# An antibody Fv against TFIIIB: reading the interface

A phenylalanine on a β-strand was the most distinctive residue of this site on transcription initiation factor TFIIIB. In the starting antibody Fv, the CDR-H3 loop hydrogen-bonded to its backbone while side chains from both antibody chains gathered around its ring. Every structure and every change in binding described here was computed, and none was measured.

Target sequence: MKKSGKCPKCGSDNILFIPGKVGAYGAGNNIPIGLTTLSSILVERYVCCKCGFSEEWVDISDIEKLEKKYGK

Starting Fv: VH: QVQLVQSGGGVVQPRRSLRLSCAASGFTFSSYDMHWVRQAPGKGLEWVAVIEDDSGNKYYADSVKGRFTVSRDNSKNTLYLQMNSLRAEDTSVYYCARIINSLVVAINSPDNSDTWGQGTLVTVSS VL: QPVLTQPPSASGSPGQRVTISCSGSSSYIGSGGINWYQQLPGTAPKLLIYSSKFRASGVPDRFSGSKSGTSASLAISGLQSEDEAVYYCAAQTDDPTDYVVFGGGTKLTVL

Numbering runs sequentially along each chain. Antibody residues carry the label VH or VL, and unlabelled residues belong to the target. A script chose the substitutions, and each design was built on, and compared with, the best one so far, called the reference.

## CDR-H3 along the Phe17 strand

The first design combined VH L103D and VH A106Y. The leucine had only grazed the target's Phe17, Ile18 and Pro19, and the alanine had hardly reached Ile15 and Leu16. Compared with the starting Fv, the pair produced tighter predicted binding and became the reference. VH Asp103 rested against Pro19, and VH Tyr106 lay over Asn14 and Leu16. The ring plausibly covered surface that a methyl group could not, although either substitution might have supplied the gain.

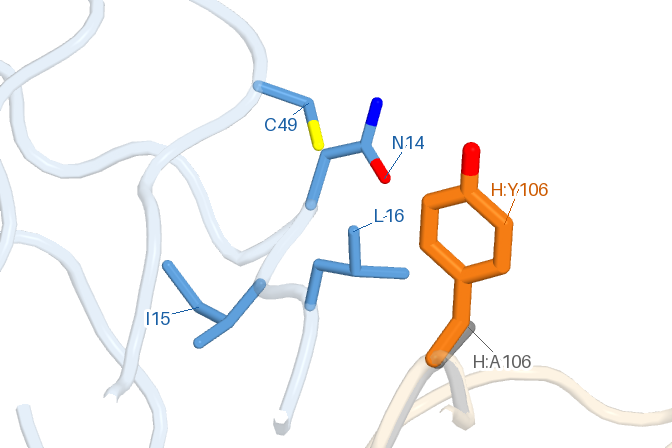
VH A106Y beside Asn14, Ile15, Leu16 and Cys49, with the old side chain gray, the new one orange and target residues blue. The close-ups each come from a single predicted structure, whose polar contacts are dashed; some don't hold up in repeat predictions, and the text doesn't count them.

Next came VH Y106L and N108T with VL S31W and K53V. Besides the tyrosine, these replaced an asparagine hydrogen-bonded to the backbone of Gly5 and Asp13, a serine skimming Lys21 and Val22, and a lysine that touched Phe17, paired with Glu44 and hydrogen-bonded to Tyr46. All told, the variant was predicted to bind far more weakly. No reliable pose emerged, so the loss could not be traced to particular contacts.

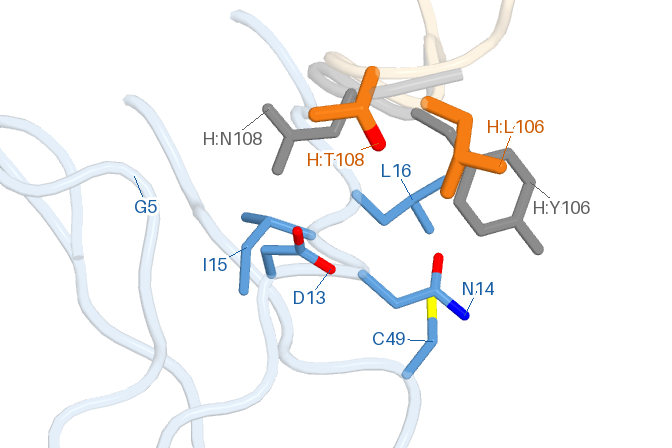
VH Y106L and N108T with the target's Gly5, Asp13, Asn14 and Leu16.

VH D103F and VL G30N replaced the aspartate against Pro19 and a glycine whose backbone bonded to that of Val22. Modelled binding fell sharply. The phenylalanine met Lys21 and the asparagine met Leu42, but neighbouring CDR-H3 contacts with Asn14, Phe17 and Ile18 disappeared. The new contacts may have come at the price of unseating the loop.

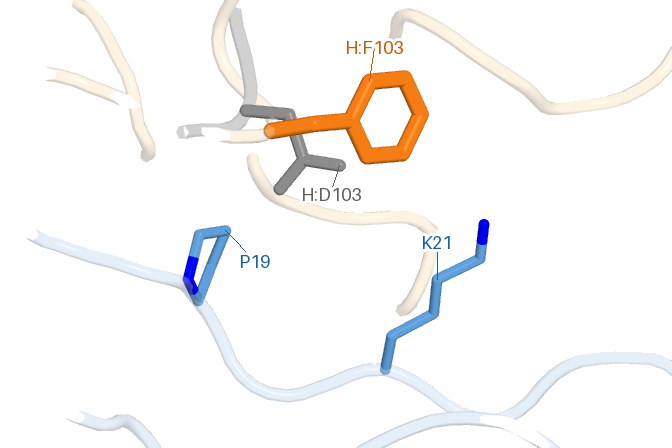
VH D103F near the target's Pro19 and Lys21.

VH I107K arrived with VL S31E, G32R and K53Q. The isoleucine had nestled among Ile15, Phe17 and Tyr46, the serine and glycine had brushed Lys21, and the lysine had engaged Glu44 and Tyr46. Here the substitutions greatly lowered predicted binding, leaving no trustworthy pose. Burying a charge among nonpolar groups is generally costly, which made VH Lys107 one suspect among several.

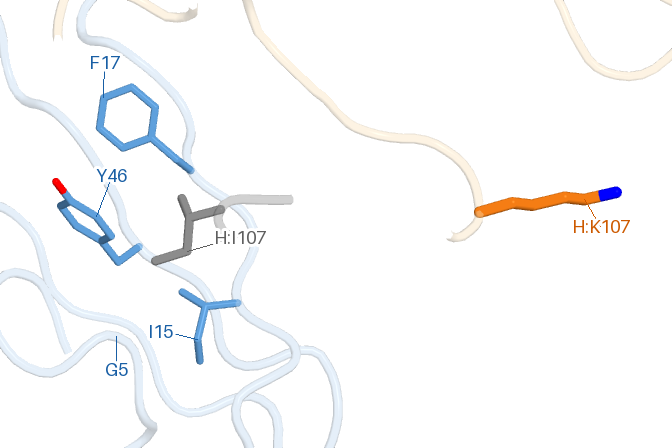
VH I107K laid onto the reference pose, among Gly5, Ile15, Phe17 and Tyr46.

## The strand and the CDR-L1 flank

VH V105F and VL G30R changed a valine that lay against Phe17 and bonded to its backbone, along with the glycine bonded to Val22. The prediction was that they strengthened binding, and this design became the reference. VH Phe105 kept both kinds of contact with Phe17. VL Arg30 reached the backbone of Leu38 and Ser40 and lay along Leu42, while VH Ile107 gained contact with Gly5. Arginine's reach and hydrogen-bond donors may have helped, as may the larger aromatic surface.

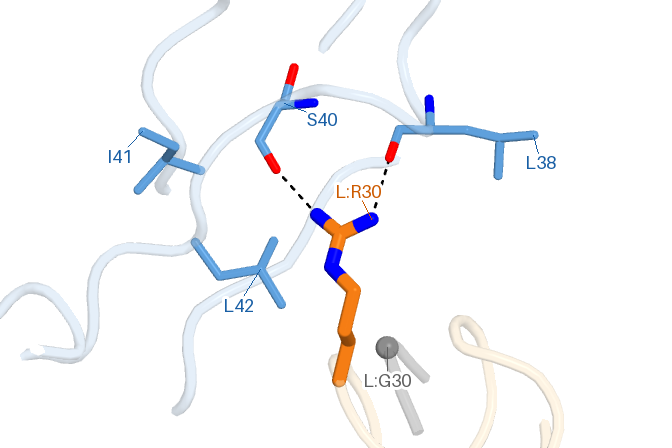
VL G30R with Leu38, Ser40 and Leu42, the old binder laid onto the new pose.

VH Y106R and N108R replaced the ring over Asn14 and Leu16 and the amide bonded to Gly5 and Asp13. The computed consequence for complex formation was a large loss. The arginines found hydrogen bonds to Asn14 and the Ser4 backbone, but VH Val104 left Leu16 and VH Ile107 left Gly5. New polar contacts apparently did not repay the disturbed packing.

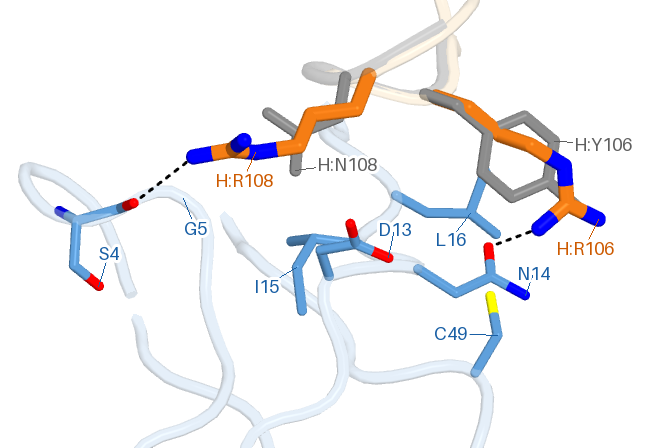
VH Y106R and N108R near Ser4, Asp13, Asn14 and Leu16.

VH D103S, F105I and Y106H were joined by VL R30K. In this reference the aspartate formed a salt bridge with Lys21, the rings lay on Phe17 and on Asn14 and Leu16, and the arginine bonded to Leu38 and Ser40. The set produced much looser predicted binding. The salt bridge vanished, the histidine held only Leu16, and the lysine sat near the like-charged Lys65 without arginine's hydrogen bonds. Modest-looking changes had probably added up.

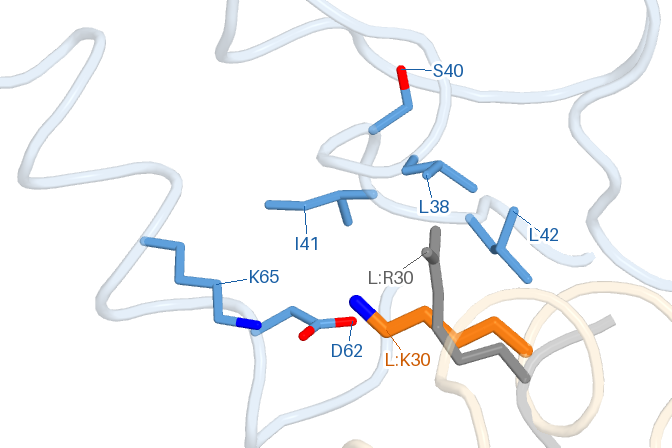
VL R30K among the target's Leu38, Ser40, Leu42 and Lys65.

VH I107F and VL S31G altered the isoleucine among Gly5, Ile15, Phe17 and Tyr46, and a serine loosely touching the Pro19 to Lys21 stretch and Leu42. Overall, the variant was expected to bind much more weakly. The phenylalanine kept the backbone bond to Ile15 but lost Phe17, and VL Lys53 no longer bonded to Tyr46. A flat ring may have fitted this recess less well than a branched chain.

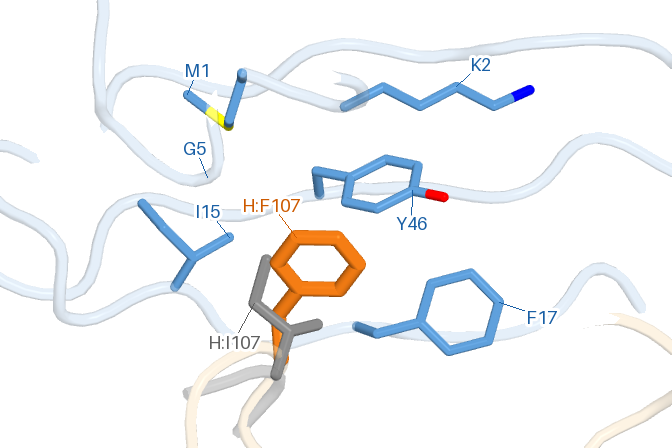
VH I107F with Gly5, Ile15, Phe17 and Tyr46.

## CDR-L2 and the surrounding charges

VH F105I, Y106N and S109D came with VL K53Y. The rings had covered Phe17, Asn14 and Leu16, and the serine had no lasting contact. The lysine had engaged Glu44 and Tyr46 while lying near the positively charged Lys2. Predicted binding declined. VL Tyr53 packed against and hydrogen-bonded to Glu44, which also drew VL Lys67 into a salt bridge. However, the smaller CDR-H3 residues gave up packing on Phe17 and Leu16, a likely source of the loss.

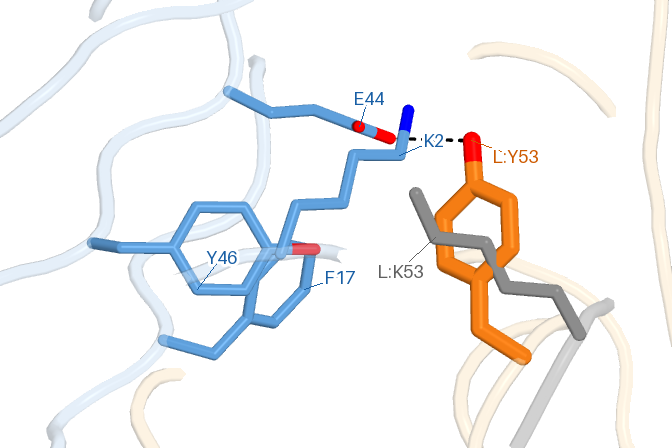
VL K53Y near Lys2, Phe17, Glu44 and Tyr46.

The same VH F105I and Y106N were then combined with VL S51N and F54P, replacing a serine at the edge of Phe17 and a phenylalanine against Phe17 and Tyr46. This time modelled binding dropped steeply. The pose shifted, VL Asn51 met Pro19, and the proline had no stable contact. VL Lys53 abandoned Glu44 and Tyr46 for Asp59. Removing aromatic support from both chains may have let the Fv slide.

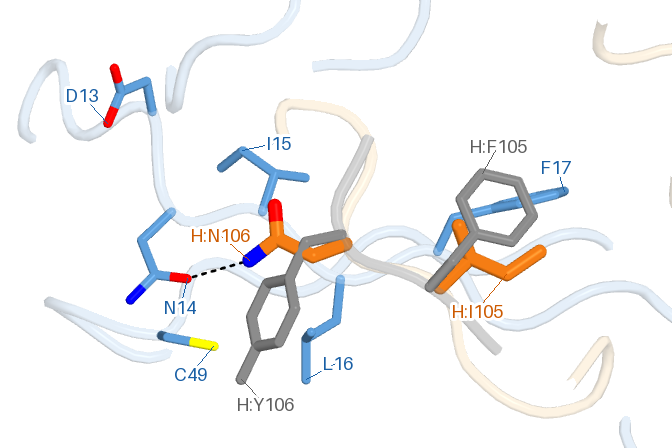
VH Y106N and F105I along Asn14, Leu16 and Phe17.

VH D103L and VL R30D exchanged the partner of Lys21 and the arginine bonded to Leu38 and Ser40. The calculation indicated much weaker binding. The leucine only skimmed the strand, and the aspartate touched Leu42 without arginine's backbone bonds. VL Asp94 took up Lys21, but this apparently did not compensate, and the contact from VH Ile107 to Gly5 and the bond from VL Lys53 to Tyr46 also went.

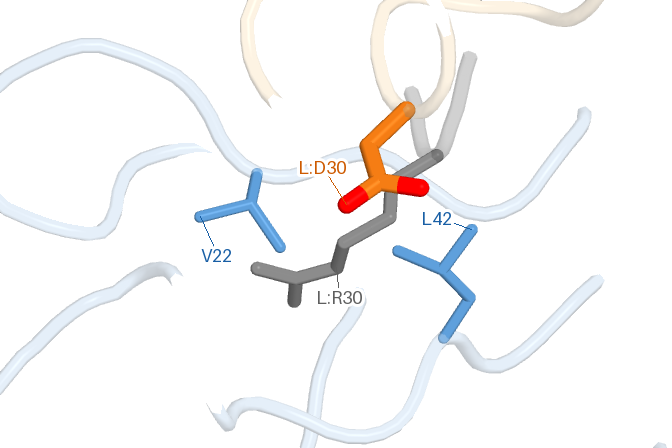
VL R30D near Val22 and Leu42, the old binder laid onto the new pose.

VH Y106M and N108Q accompanied VL S51Q and F54S. The old residues had touched, respectively, Asn14 and Leu16, the Gly5 and Asp13 backbone, the edge of Phe17, and Phe17 with Tyr46. The predicted effect on the complex was a large loss. Without a dependable pose, the cause remained open.

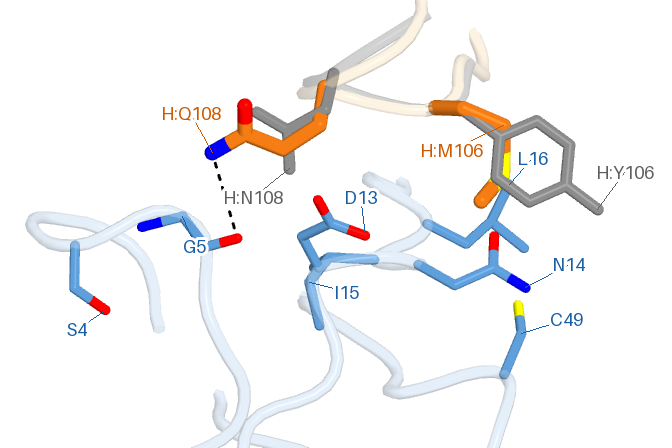
VH Y106M and N108Q with Gly5, Asp13, Asn14 and Leu16.

VH N108H and VL F54L revisited the amide bonded to Gly5 and Asp13 and the ring against Phe17 and Tyr46. Relative to the reference, they produced far looser computed binding. Histidine kept the bond to Gly5 but merely packed against Asp13, the leucine made no persistent contact, and VL Lys53 lost Tyr46. Similar polarity or hydrophobicity seemed insufficient without the original shapes.

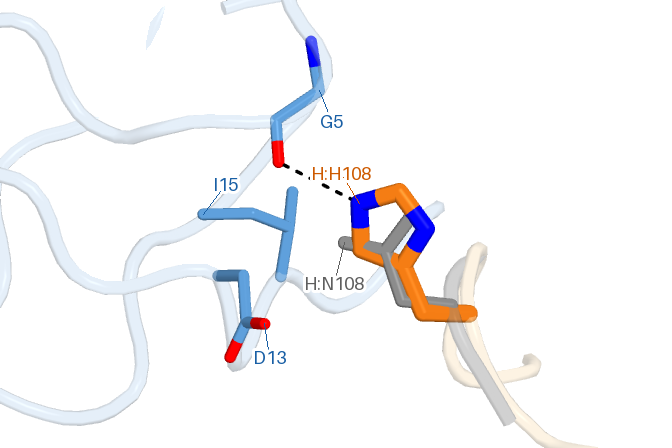
VH N108H beside Gly5, Asp13 and Ile15.

VL K53Y returned alongside VH M34D, VH S102L and VL Y28N. Only the lysine, near Lys2 and bonded to Glu44 and Tyr46, had made sustained target contact. Taken together, the variant was predicted to bind more strongly and became the reference. VL Tyr53 packed against Lys2 and Glu44 and hydrogen-bonded to the latter. In the framework, VL Lys67 paired with Glu44, and the VL Gly69 backbone bonded to Asp59 and Ser61, although VH Ile107 lost Tyr46 and VL Arg30 lost Ser40.

Tyrosine plausibly relieved repulsion from Lys2 while still satisfying Glu44. Its earlier appearance in a design with weaker predicted binding had coincided with the removal of CDR-H3 rings. The other new residues stayed off the target, but indirect effects could not be excluded.

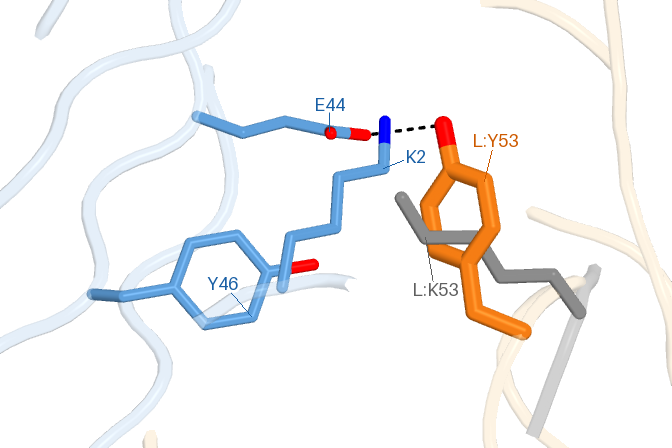
VL K53Y with the target's Lys2, Glu44 and Tyr46.

## Where the heavy and light loops meet

VH D103W and VL S31W replaced the aspartate paired with Lys21 and a serine just reaching Leu42. Expected binding was reduced. Both tryptophans packed against Lys21, and the VH one also covered Ile18 and Pro19. The Lys21 salt bridge was gone, as was one that VL Arg30 made with Asp62 in this reference. The added surface seemingly did not make up for those charge pairs.

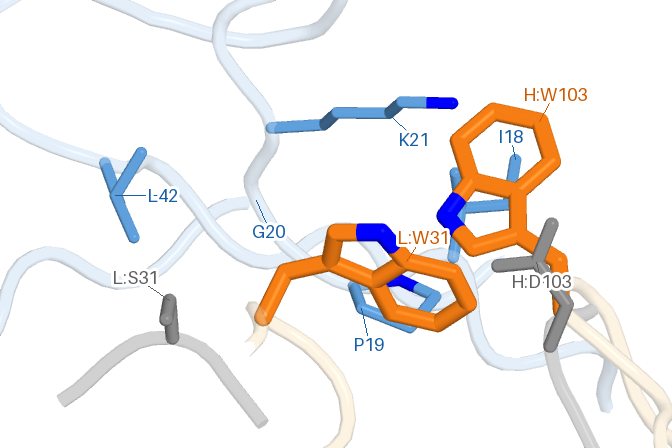
VH D103W and VL S31W around Ile18, Pro19, Lys21 and Leu42.

VH F105W, I107M and N108Q came with VL Y53E. The originals had contacted Phe17, the recess at Gly5, Ile15 and Phe17, the Gly5 and Asp13 backbone, and Lys2 and Glu44, respectively. Here predicted binding was lowered considerably. Tryptophan added Pro19, but methionine exchanged Gly5 and Phe17 for Tyr46, and glutamine lost asparagine's hydrogen bonds. The glutamate also placed a negative charge beside Glu44, where repulsion probably contributed.

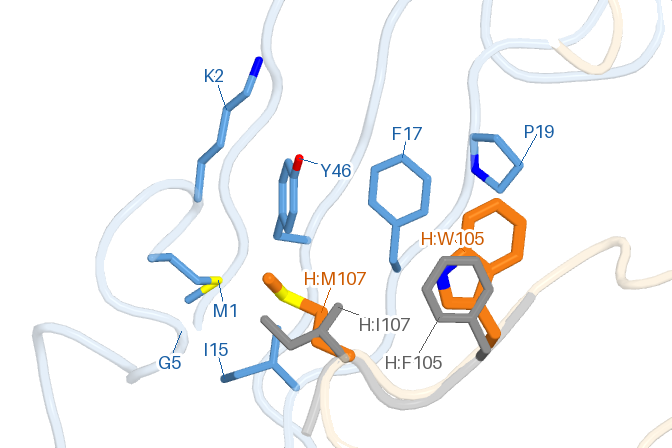
VH I107M and F105W among Ile15, Phe17, Pro19 and Tyr46.

VH D103E, V104T and F105Q with VL R30G changed the residues meeting Lys21, Leu16 and Ile18, Phe17, and Asp62, in that order. The model suggested that they greatly weakened binding. Glutamate preserved the Lys21 salt bridge, but threonine lost Ile18, glutamine kept only the backbone bond to Phe17, and glycine could not pair with Asp62. Backbone pairing apparently needed nonpolar packing around it.

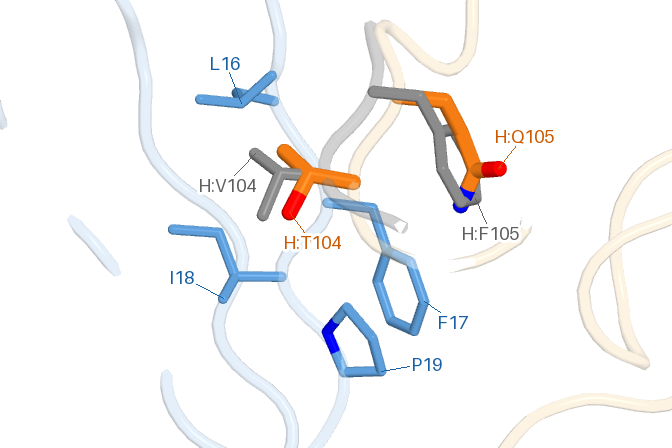
VH V104T and F105Q along Leu16, Phe17, Ile18 and Pro19.

VH F105V and VL Y53K restored starting residues in place of the rings against Phe17 and against Lys2 and Glu44. The predicted consequence was a large loss. Valine still held Phe17, and lysine regained Phe17, Glu44 and Tyr46, again close to Lys2. Elsewhere, VH Tyr106 lost a contact with Cys49, VH Ile107 lost Gly5, and VL Arg30 lost Asp62. At least one of the rings therefore seemed to matter, perhaps by seating its neighbours.

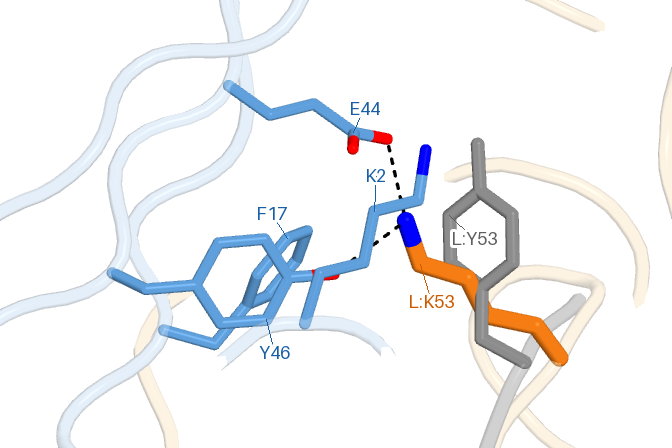
VL Y53K near Lys2, Phe17, Glu44 and Tyr46.

## What the target wants from a binder

The best design carried VH M34D, S102L, L103D, V105F and A106Y with VL Y28N, G30R and K53Y. It was predicted to bind far better than the starting Fv, with a confidently modelled interface.

Final Fv: VH: QVQLVQSGGGVVQPRRSLRLSCAASGFTFSSYDDHWVRQAPGKGLEWVAVIEDDSGNKYYADSVKGRFTVSRDNSKNTLYLQMNSLRAEDTSVYYCARIINLDVFYINSPDNSDTWGQGTLVTVSS VL: QPVLTQPPSASGSPGQRVTISCSGSSSNIRSGGINWYQQLPGTAPKLLIYSSYFRASGVPDRFSGSKSGTSASLAISGLQSEDEAVYYCAAQTDDPTDYVVFGGGTKLTVL

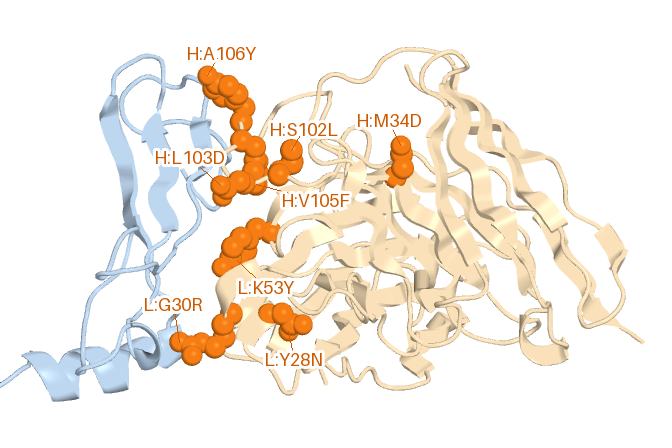
The whole final complex, with the target pale blue, the binder pale orange and side chains that differ from the start as orange spheres.

Because substitutions always came in groups, the preferences at individual positions are inferences. The predictions favored a CDR-H3 paired with the backbone of Ile15 and Phe17 and backed by close packing. That meant VH Val104 on Leu16 and Ile18, an aromatic VH Phe105 on Phe17, VH Tyr106 across Asn14, Leu16 and Cys49, and a branched VH Ile107 in the recess. Short polar side chains suited the ends, with VH Asp103 facing Lys21 and VH Asn108 bonding to Gly5 and Asp13.

On the light chain, they favored VL Phe54 against Phe17 and Tyr46, a neutral hydrogen-bonding ring at VL 53 between Lys2 and Glu44, and a long VL Arg30 reaching Asp62. Framework residues VL Lys67 and Gly69 extended the interface. The predictions disfavored designs that removed the central rings, put charge in the VH 107 recess or acid beside Glu44, replaced VH Asn108, or traded the Lys21 salt bridge for bulk.